# Tuning a nanobody against a Lysobacter TonB domain protein

The starting design was a 115-residue nanobody (VHH), modelled against a TonB C-terminal domain-containing protein from Lysobacter. Every structure and binding effect described here was computed, and none was measured at the bench.

Target sequence: MRRACWVALLAVGMCTNAGAQEAAVGHDHGALTARYVAAVQQAILARWTRPASVVEGQRCRLEVRQLPGGAILSAQASADCEFDAAGRRSIETAVLKAQPLPYAGYEPVFSRYLILNFTARDPAP

Starting nanobody: EVQLVESGGGLVQAGESLRLSCAASGSISSDWIWGWYRQPPGKQREGVAAIWPDGDTDYAESVKGRFAISKANAKNTVYLQMNSLRPEDTAVYYCKVWRGKLSYWGQGTQVTVSS

The two are predicted to dock like this:
């Protein structure tokens, strides 16, 4: 299996829409931040072996602390994570297996502390 | 260009303490990020601790509460105080520093913890 594709948060049903333009500063950082978070989530999902106990629609928030360059210091599912213990361990392990997390090209938007939201999705029919 | 030299490694028994030092040559400023990594035998190098420009620190879960990172800006030196050492802490320890896109590794110092 079980590499069910996690396109949950960003792929399905979301239209990116440039709202009000801040003409000067921050515009590149906003778009770059969105790409950074997506790249991190995809790197983790690529290493996630989803257990059968994690079912469609369950959500899990991960708190990740890292060094510059993407080495992981800690990865913990938040208390409100809907995955069971096996599901929580599996996605925490995926973070460790995905290191180094994306970093090159993202230096201006790097974050030492990431809060990542995942939703279990089955592949589209 | 910055060169980093680690020192303070050695052989100790479980439960003992060691203090690693990482001294930087060249010009250093307070806005640098410092980190410690370690590479256990036969394993991938892993992050251990960081000290950020604002003085905040972060630790790997496996060392939290036992290890403490600190810096002495006047000496261009970062320290890793390692207390309550365990055999699984056996590794080559490396320091690393970052400023923007630039980063520099140390050469490493061996720490061996016997049971």
């Amino acid at each position: 299996m079980r590499r069910a594709c996690w396109v949950a948060l960003l792929a399905v049903g979301m239209c990116t829409n440039a709202g009000a333009q801040e003409a000067a500063v921050g515009h590149d950082h906003g778009a770059l931040t969105a790409r950074y978070v997506a790249a991190v989530q995809q790197a983790i999902l690529a290493r996630w072996t989803r257990p059968a106990s994690v079912v469609e629609g369950q959500r899990c928030r991960l708190e990740v602390r890292q060094l510059p360059g993407g080495a992981i210091l800690s990865a913990q599912a938040s208390a409100d994570c809907e995955f069971d213990a096996a599901g929580r361990r599996s996605i925490e392990t995926a973070v460790l297996k995905a290191q180094p997390l994306p970093y090159a090209g993202y230096e201006p938007v790097f974050s030492r502390y990431l809060i990542l939201n995942f939703t279990a999705r089955d592949p589209a029919p | 260009e910055v060169q980093l030299v680690e020192s303070g490694g050695g052989l100790v028994q479980a439960g003992e303490s060691l203090r690693l030092s990482c001294a930087a040559s060249g010009s250093i400023s307070s806005d640098w990020i410092w980190g410690w990594y370690r590479q256990p035998p036969g394993k991938q190098r892993e992050g251990v601790a960081a000290i950020w420009p604002d003085g905040d620190t972060d630790y790997a879960e496996s060392v939290k509460g036992r290890f403490a990172i600190s810096k002495a800006n006047a000496k261009n030196t970062v320290y890793l105080q390692m207390n309550s050492l365990r055999p699984e802490d056996t590794a080559v320890y490396y320091c690393k520093v970052w400023r923007g896109k630039l980063s520099y590794w140390g050469q490493g110092t061996q720490v061996t913890v016997s049971s």

Residues are numbered sequentially along each chain, not by an antibody numbering scheme.

The nanobody sat against a target loop containing L67, P68 and A71. Its I33, in CDR1, rested on P68, while framework residue Y37 met L67 and A71. From CDR3, W98 covered L67 and P68 and hydrogen bonded to the P68 backbone. In CDR2, W52 lay against the target's P68, F110 and R112, D56 formed a salt bridge with R112, and D58 paired with both R65 and R112. Framework residue E61 made a backbone-to-backbone hydrogen bond with the target's strand residue L73.

Each candidate carried one change to the nanobody and was compared with the baseline, the best design up to that point, beginning with the starting design.

1. G100S left predicted binding about the same. The CDR3 glycine only grazed the target's Y103, and serine did likewise. The added hydroxyl found no partner on the target, and the baseline kept its glycine.

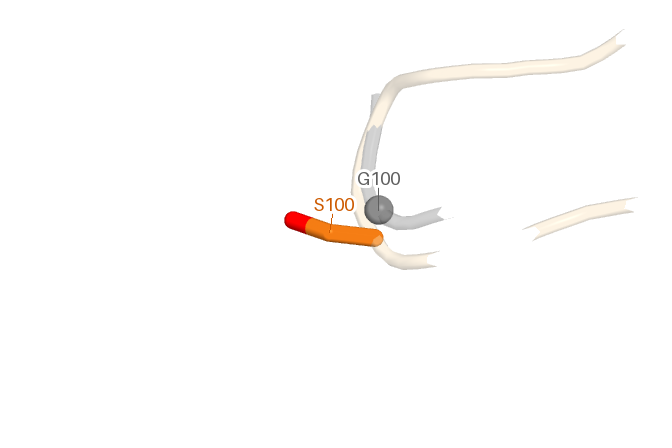
G100S, with no target residue near enough to draw; close-ups show the old side chain in gray, the new one in orange and target residues in blue. Throughout, dashed lines are the polar contacts of just the one model drawn; only those that persist from model to model count as bonds in the text.

2. W52E was predicted to weaken binding sharply. The CDR2 tryptophan had spread across the target's P68, F110 and R112, but with glutamate the complex could not be modelled reliably. An acid might seem a natural partner for R112, yet it offers no broad, flat face for proline and phenylalanine to rest against. Losing that face probably mattered most, and W52 stayed.

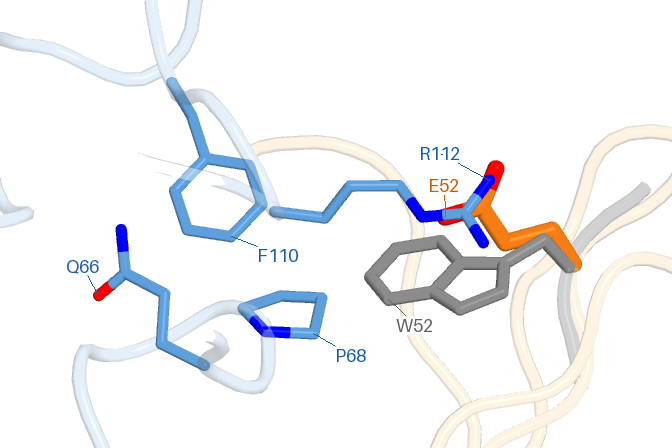
W52E laid onto the earlier design's pose, with target residues Q66, P68, F110 and R112.

3. D58E was predicted to weaken binding. Aspartate at this CDR2 position had formed salt bridges with the target's R65 and R112, whereas glutamate paired with and leaned on R65 alone. The nanobody's W52 also lost contact with P68 and F110. The charge was unchanged, so the extra methylene probably misplaced the acid and disturbed the packing nearby. The change was dropped.

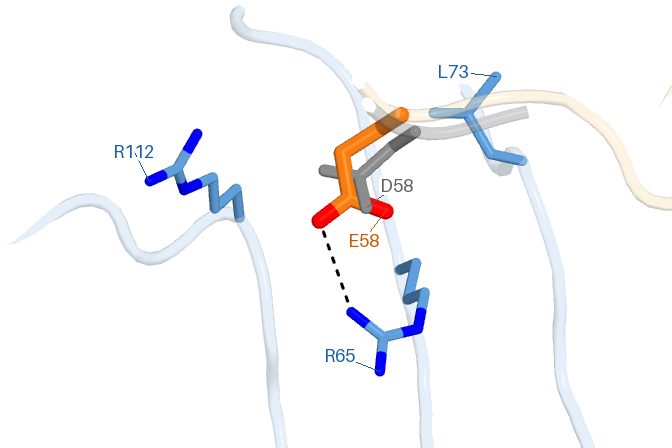
D58E with target residues R65, L73 and R112.

4. G100Q made no appreciable difference to predicted binding. Despite its reach, glutamine only brushed the target's Y103, as glycine and serine had. A side chain here seemed to have little to engage, and the baseline stood.

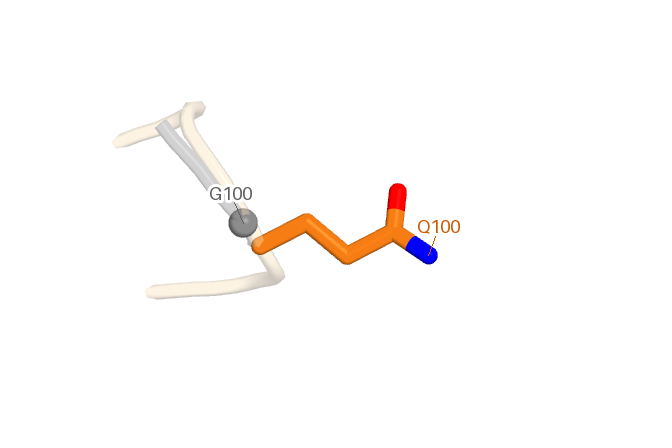
G100Q, with no target residue close enough to be drawn.

5. With W52F, binding was predicted to weaken greatly. No dependable pose emerged to replace the one in which tryptophan met the target's P68, F110 and R112. Phenylalanine is also aromatic, but it is smaller and generally interacts less strongly with arginine. The site appeared to need the whole indole ring system, so tryptophan was retained.

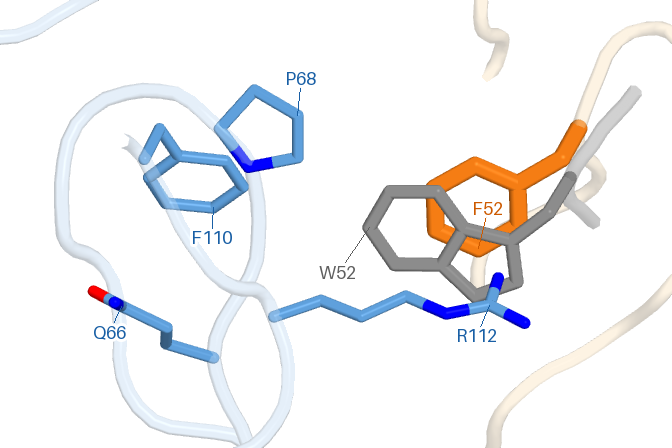
W52F with target residues Q66, P68, F110 and R112.

6. W52K was also predicted to weaken binding severely. Again the placement of the nanobody became uncertain. Lysine would put a flexible, positively charged chain beside the target's R112, where repulsion could add to the cost. The likelier common cause for glutamate, phenylalanine and lysine was the loss of tryptophan's wide surface against P68 and its neighbors. The baseline was unchanged.

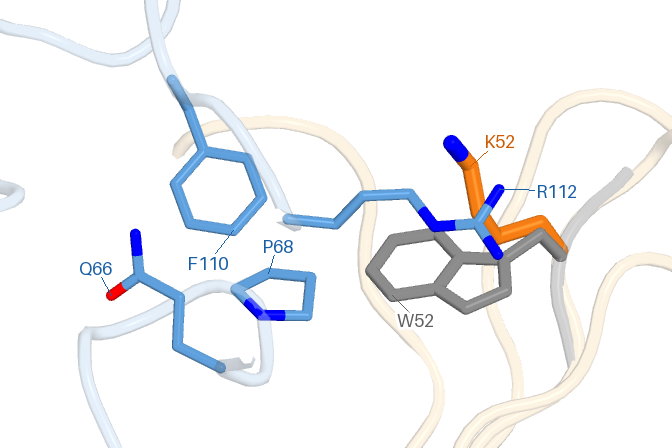
W52K laid onto the earlier design's pose, with target residues Q66, P68, F110 and R112.

7. I33V was predicted to strengthen binding. Valine, one carbon smaller than isoleucine, preserved the CDR1 contact with the target's P68. Over in CDR3, the nanobody's G100 gained a backbone hydrogen bond to the target's Y103. The trimmed side chain may have let the nanobody settle a little differently, gaining a contact that side chains at position 100 had not supplied. This candidate became the baseline.

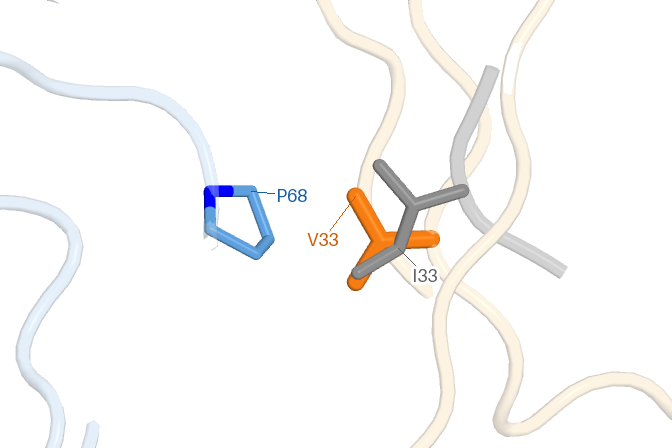
I33V with target residue P68.

8. D58L was predicted to strengthen binding further. In the current baseline, D58 had a salt bridge only with the target's R65. Leucine gave that up and nestled among R65, L73, R112 and Y113. The nanobody's D56 gained a hydrogen bond to Y113, although W52 lost touch with F110. Arginine has a hydrocarbon stem beneath its charged tip, and such stems, together with leucine and tyrosine, can line a fairly nonpolar hollow. Filling it apparently outweighed the lost charge pair. L58 joined V33 in the baseline.

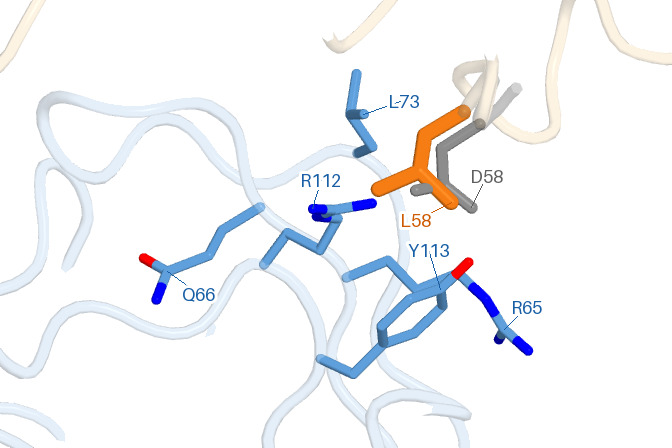
D58L with target residues R65, Q66, L73, R112 and Y113.

9. For W98F, the prediction was much weaker binding. The CDR3 tryptophan had covered the target's L67 and P68 and hydrogen bonded to the P68 backbone. Phenylalanine, which lacks the ring NH, kept only the nonpolar contact with P68. The nanobody's A50 came up against L67, but that evidently did not make up for the lost coverage and hydrogen bond. W98 remained.

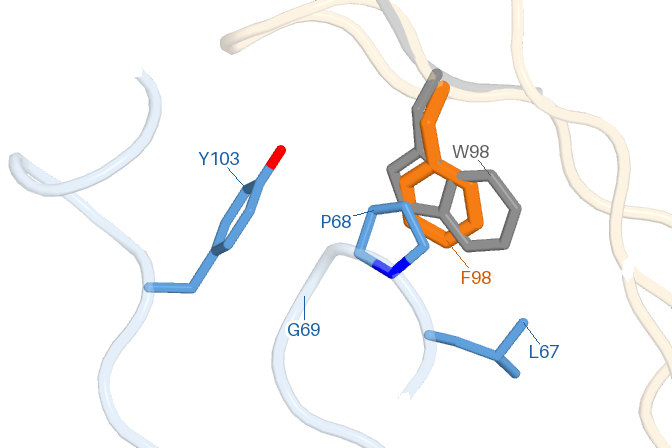
W98F with target residues L67, P68, G69 and Y103.

10. D56F was predicted to weaken binding drastically. This CDR2 aspartate had held a salt bridge with the target's R112 and a hydrogen bond with Y113, and the phenylalanine version had no trustworthy pose. A bulky nonpolar ring can make neither bond. Unlike nearby position 58, this position seemed to depend on its acid, so it kept the aspartate.

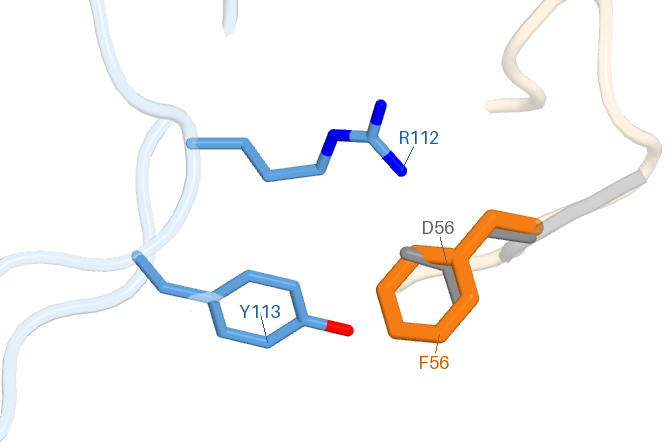
D56F laid onto the earlier design's pose, with target residues R112 and Y113.

11. D56N was likewise predicted to weaken binding by a wide margin. Asparagine made only a glancing contact with the target's R112, and both the salt bridge and the hydrogen bond to Y113 disappeared. Because asparagine is nearly the same size and shape as aspartate, this comparison pointed to the charged carboxylate as the feature that mattered. The change was not kept.

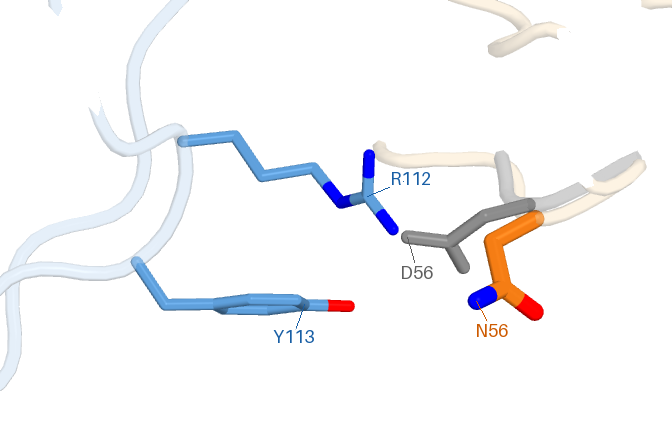
D56N with target residues R112 and Y113.

12. W98L was predicted to weaken binding heavily. Where tryptophan had gripped the target's L67 and P68, leucine left the pose in doubt. Like phenylalanine, it is hydrophobic but smaller than tryptophan and has no side-chain hydrogen bond donor. Size and the ring NH were lost together in both candidates, so their contributions could not be separated. The baseline held.

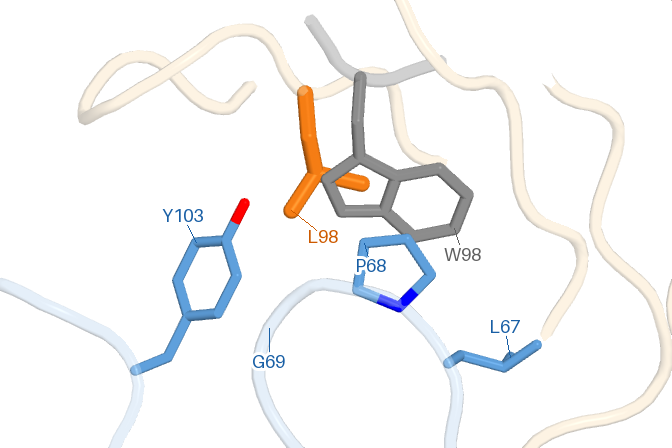
W98L with target residues L67, P68, G69 and Y103.

13. K101Y brought a steep drop in predicted binding. The CDR3 lysine had lain against the target's E107, and with tyrosine no convincing arrangement was found. Lysine's flexibility and positive charge plausibly suited that acidic neighbor, although the modelled contact was not a salt bridge. This modest contact does not fully explain so large an effect. K101 stayed.

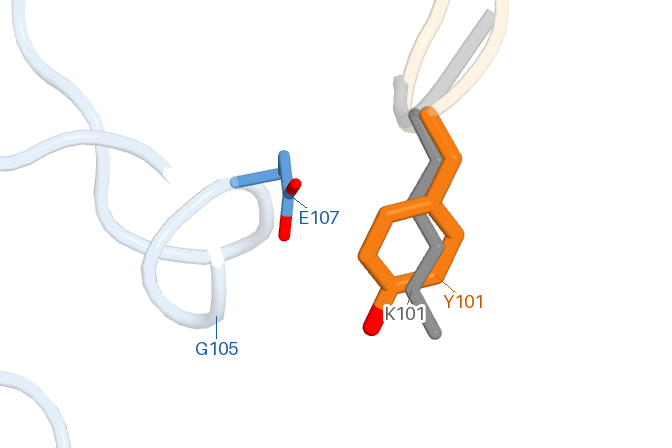
K101Y laid onto the earlier design's pose, with target residues G105 and E107.

14. L58T was predicted to weaken binding dramatically. Leucine had filled the space among the target's R65, L73, R112 and Y113, while threonine gave no reliable model of the complex. Short and partly polar, it probably could neither fill the hollow nor compensate with a salt bridge as aspartate had. Leucine was kept.

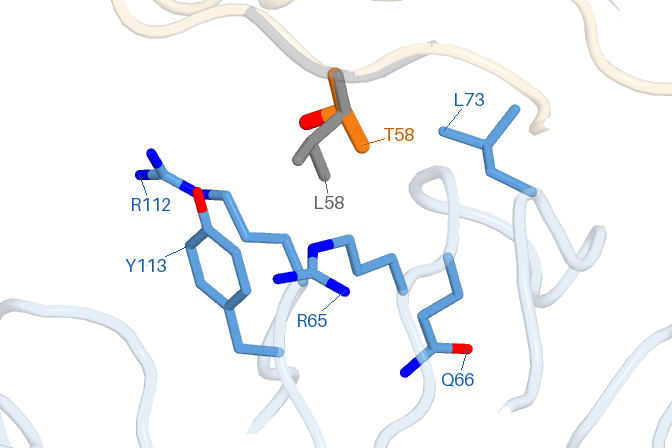
L58T laid onto the earlier design's pose, with target residues R65, Q66, L73, R112 and Y113.

15. With L58Q, too, binding was predicted to weaken greatly. The pose was again uncertain, so no new contacts could be trusted. Glutamine has enough length, but its neutral amide is probably a poor substitute for leucine's branched nonpolar tip against the target's L73 and Y113. The baseline did not move.

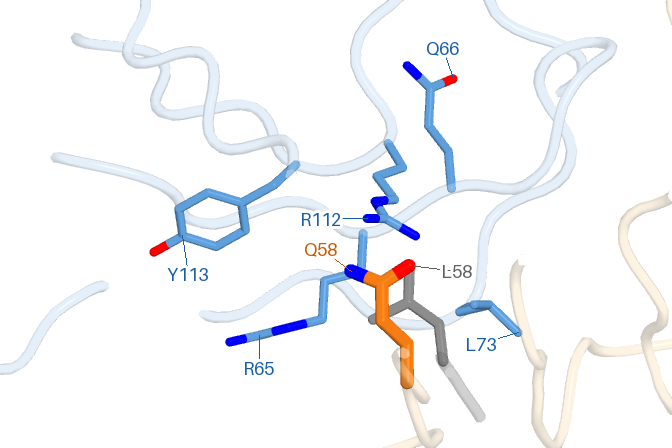
L58Q with target residues R65, Q66, L73, R112 and Y113.

16. A50G was predicted to strengthen binding. Alanine at this CDR2 position had only skimmed the target's L67, and the same was true of glycine, so the contacts do not explain the gain. Removing the methyl group may have given neighboring side chains more room or freed the backbone. G50 was carried into the baseline alongside V33 and L58.

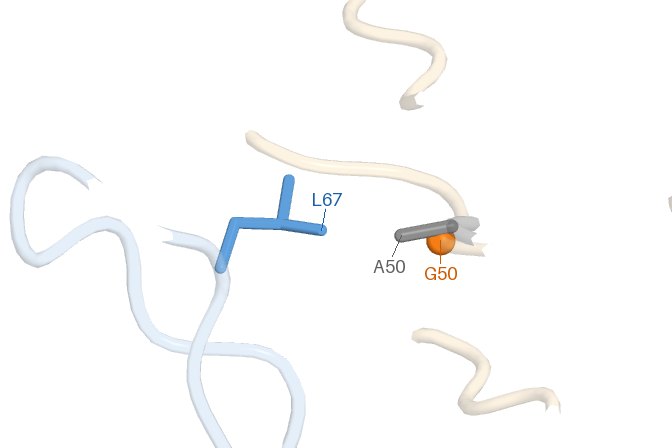
A50G with target residue L67.

17. L58F was predicted to weaken binding sharply. Phenylalanine touched only the target's R65, giving up leucine's contacts with L73, R112 and Y113. The disruption spread: the nanobody's Y37 left A71, W52 left P68, and D56 lost its hydrogen bond to Y113. The rigid ring was probably too large for the hollow and shifted the nanobody, so being hydrophobic was not enough. The change was discarded.

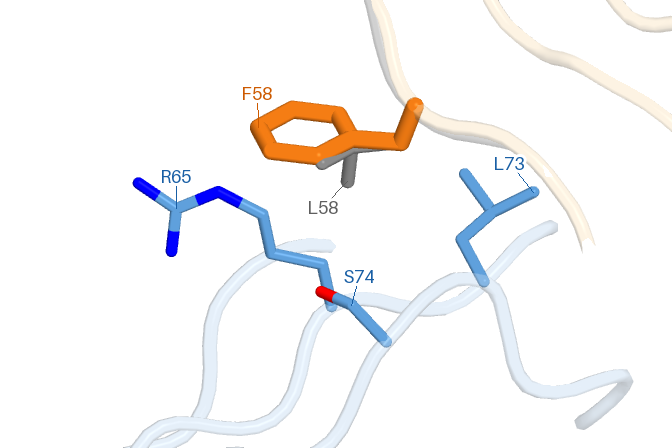
L58F, with the old binder laid onto the new pose, and target residues R65, L73 and S74.

The best design overall was candidate 16, carrying I33V+A50G+D58L. It was predicted to bind far more strongly than the starting design, and its interface was modelled with confidence.

Final nanobody: EVQLVESGGGLVQAGESLRLSCAASGSISSDWVWGWYRQPPGKQREGVAGIWPDGDTLYAESVKGRFAISKANAKNTVYLQMNSLRPEDTAVYYCKVWRGKLSYWGQGTQVTVSS

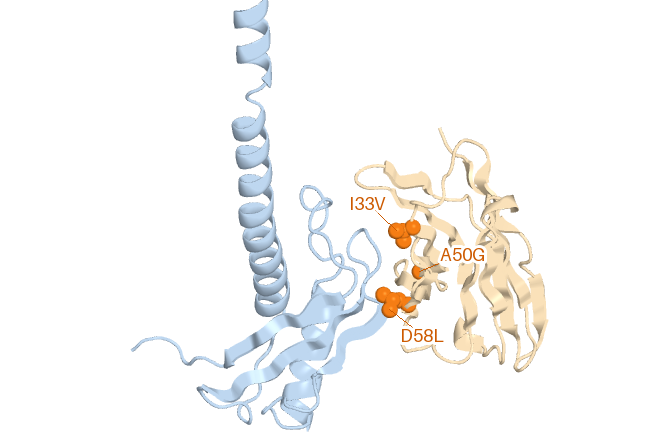
The whole final complex, with the target in pale blue, the nanobody in pale orange and the side chains that differ from the start as orange spheres.

For this target, the predictions favor a binder that encloses the L67–P68 loop and fits closely around R112. Tryptophan was preferred at binder position 52, against P68 and R112, and at position 98, against L67 and P68 with a hydrogen bond to the P68 backbone. Position 56 favored a negatively charged aspartate, engaging R112 and Y113. Position 58 favored leucine, a medium-sized nonpolar side chain that fitted among R65, L73, R112 and Y113.

Around that core, the predictions favored going smaller, with valine at binder position 33 and glycine at 50, and keeping K101 beside the target's E107. Position 100 tolerated serine and glutamine in the starting design, without benefit. The nanobody's Y37, E61 and D54, which formed another salt bridge with R112 in the final model, also took part in the interface but were never varied.

The predictions argue against replacing either tryptophan, even with phenylalanine, removing the charge at 56, putting tyrosine at 101, or giving position 58 a polar or oversized side chain.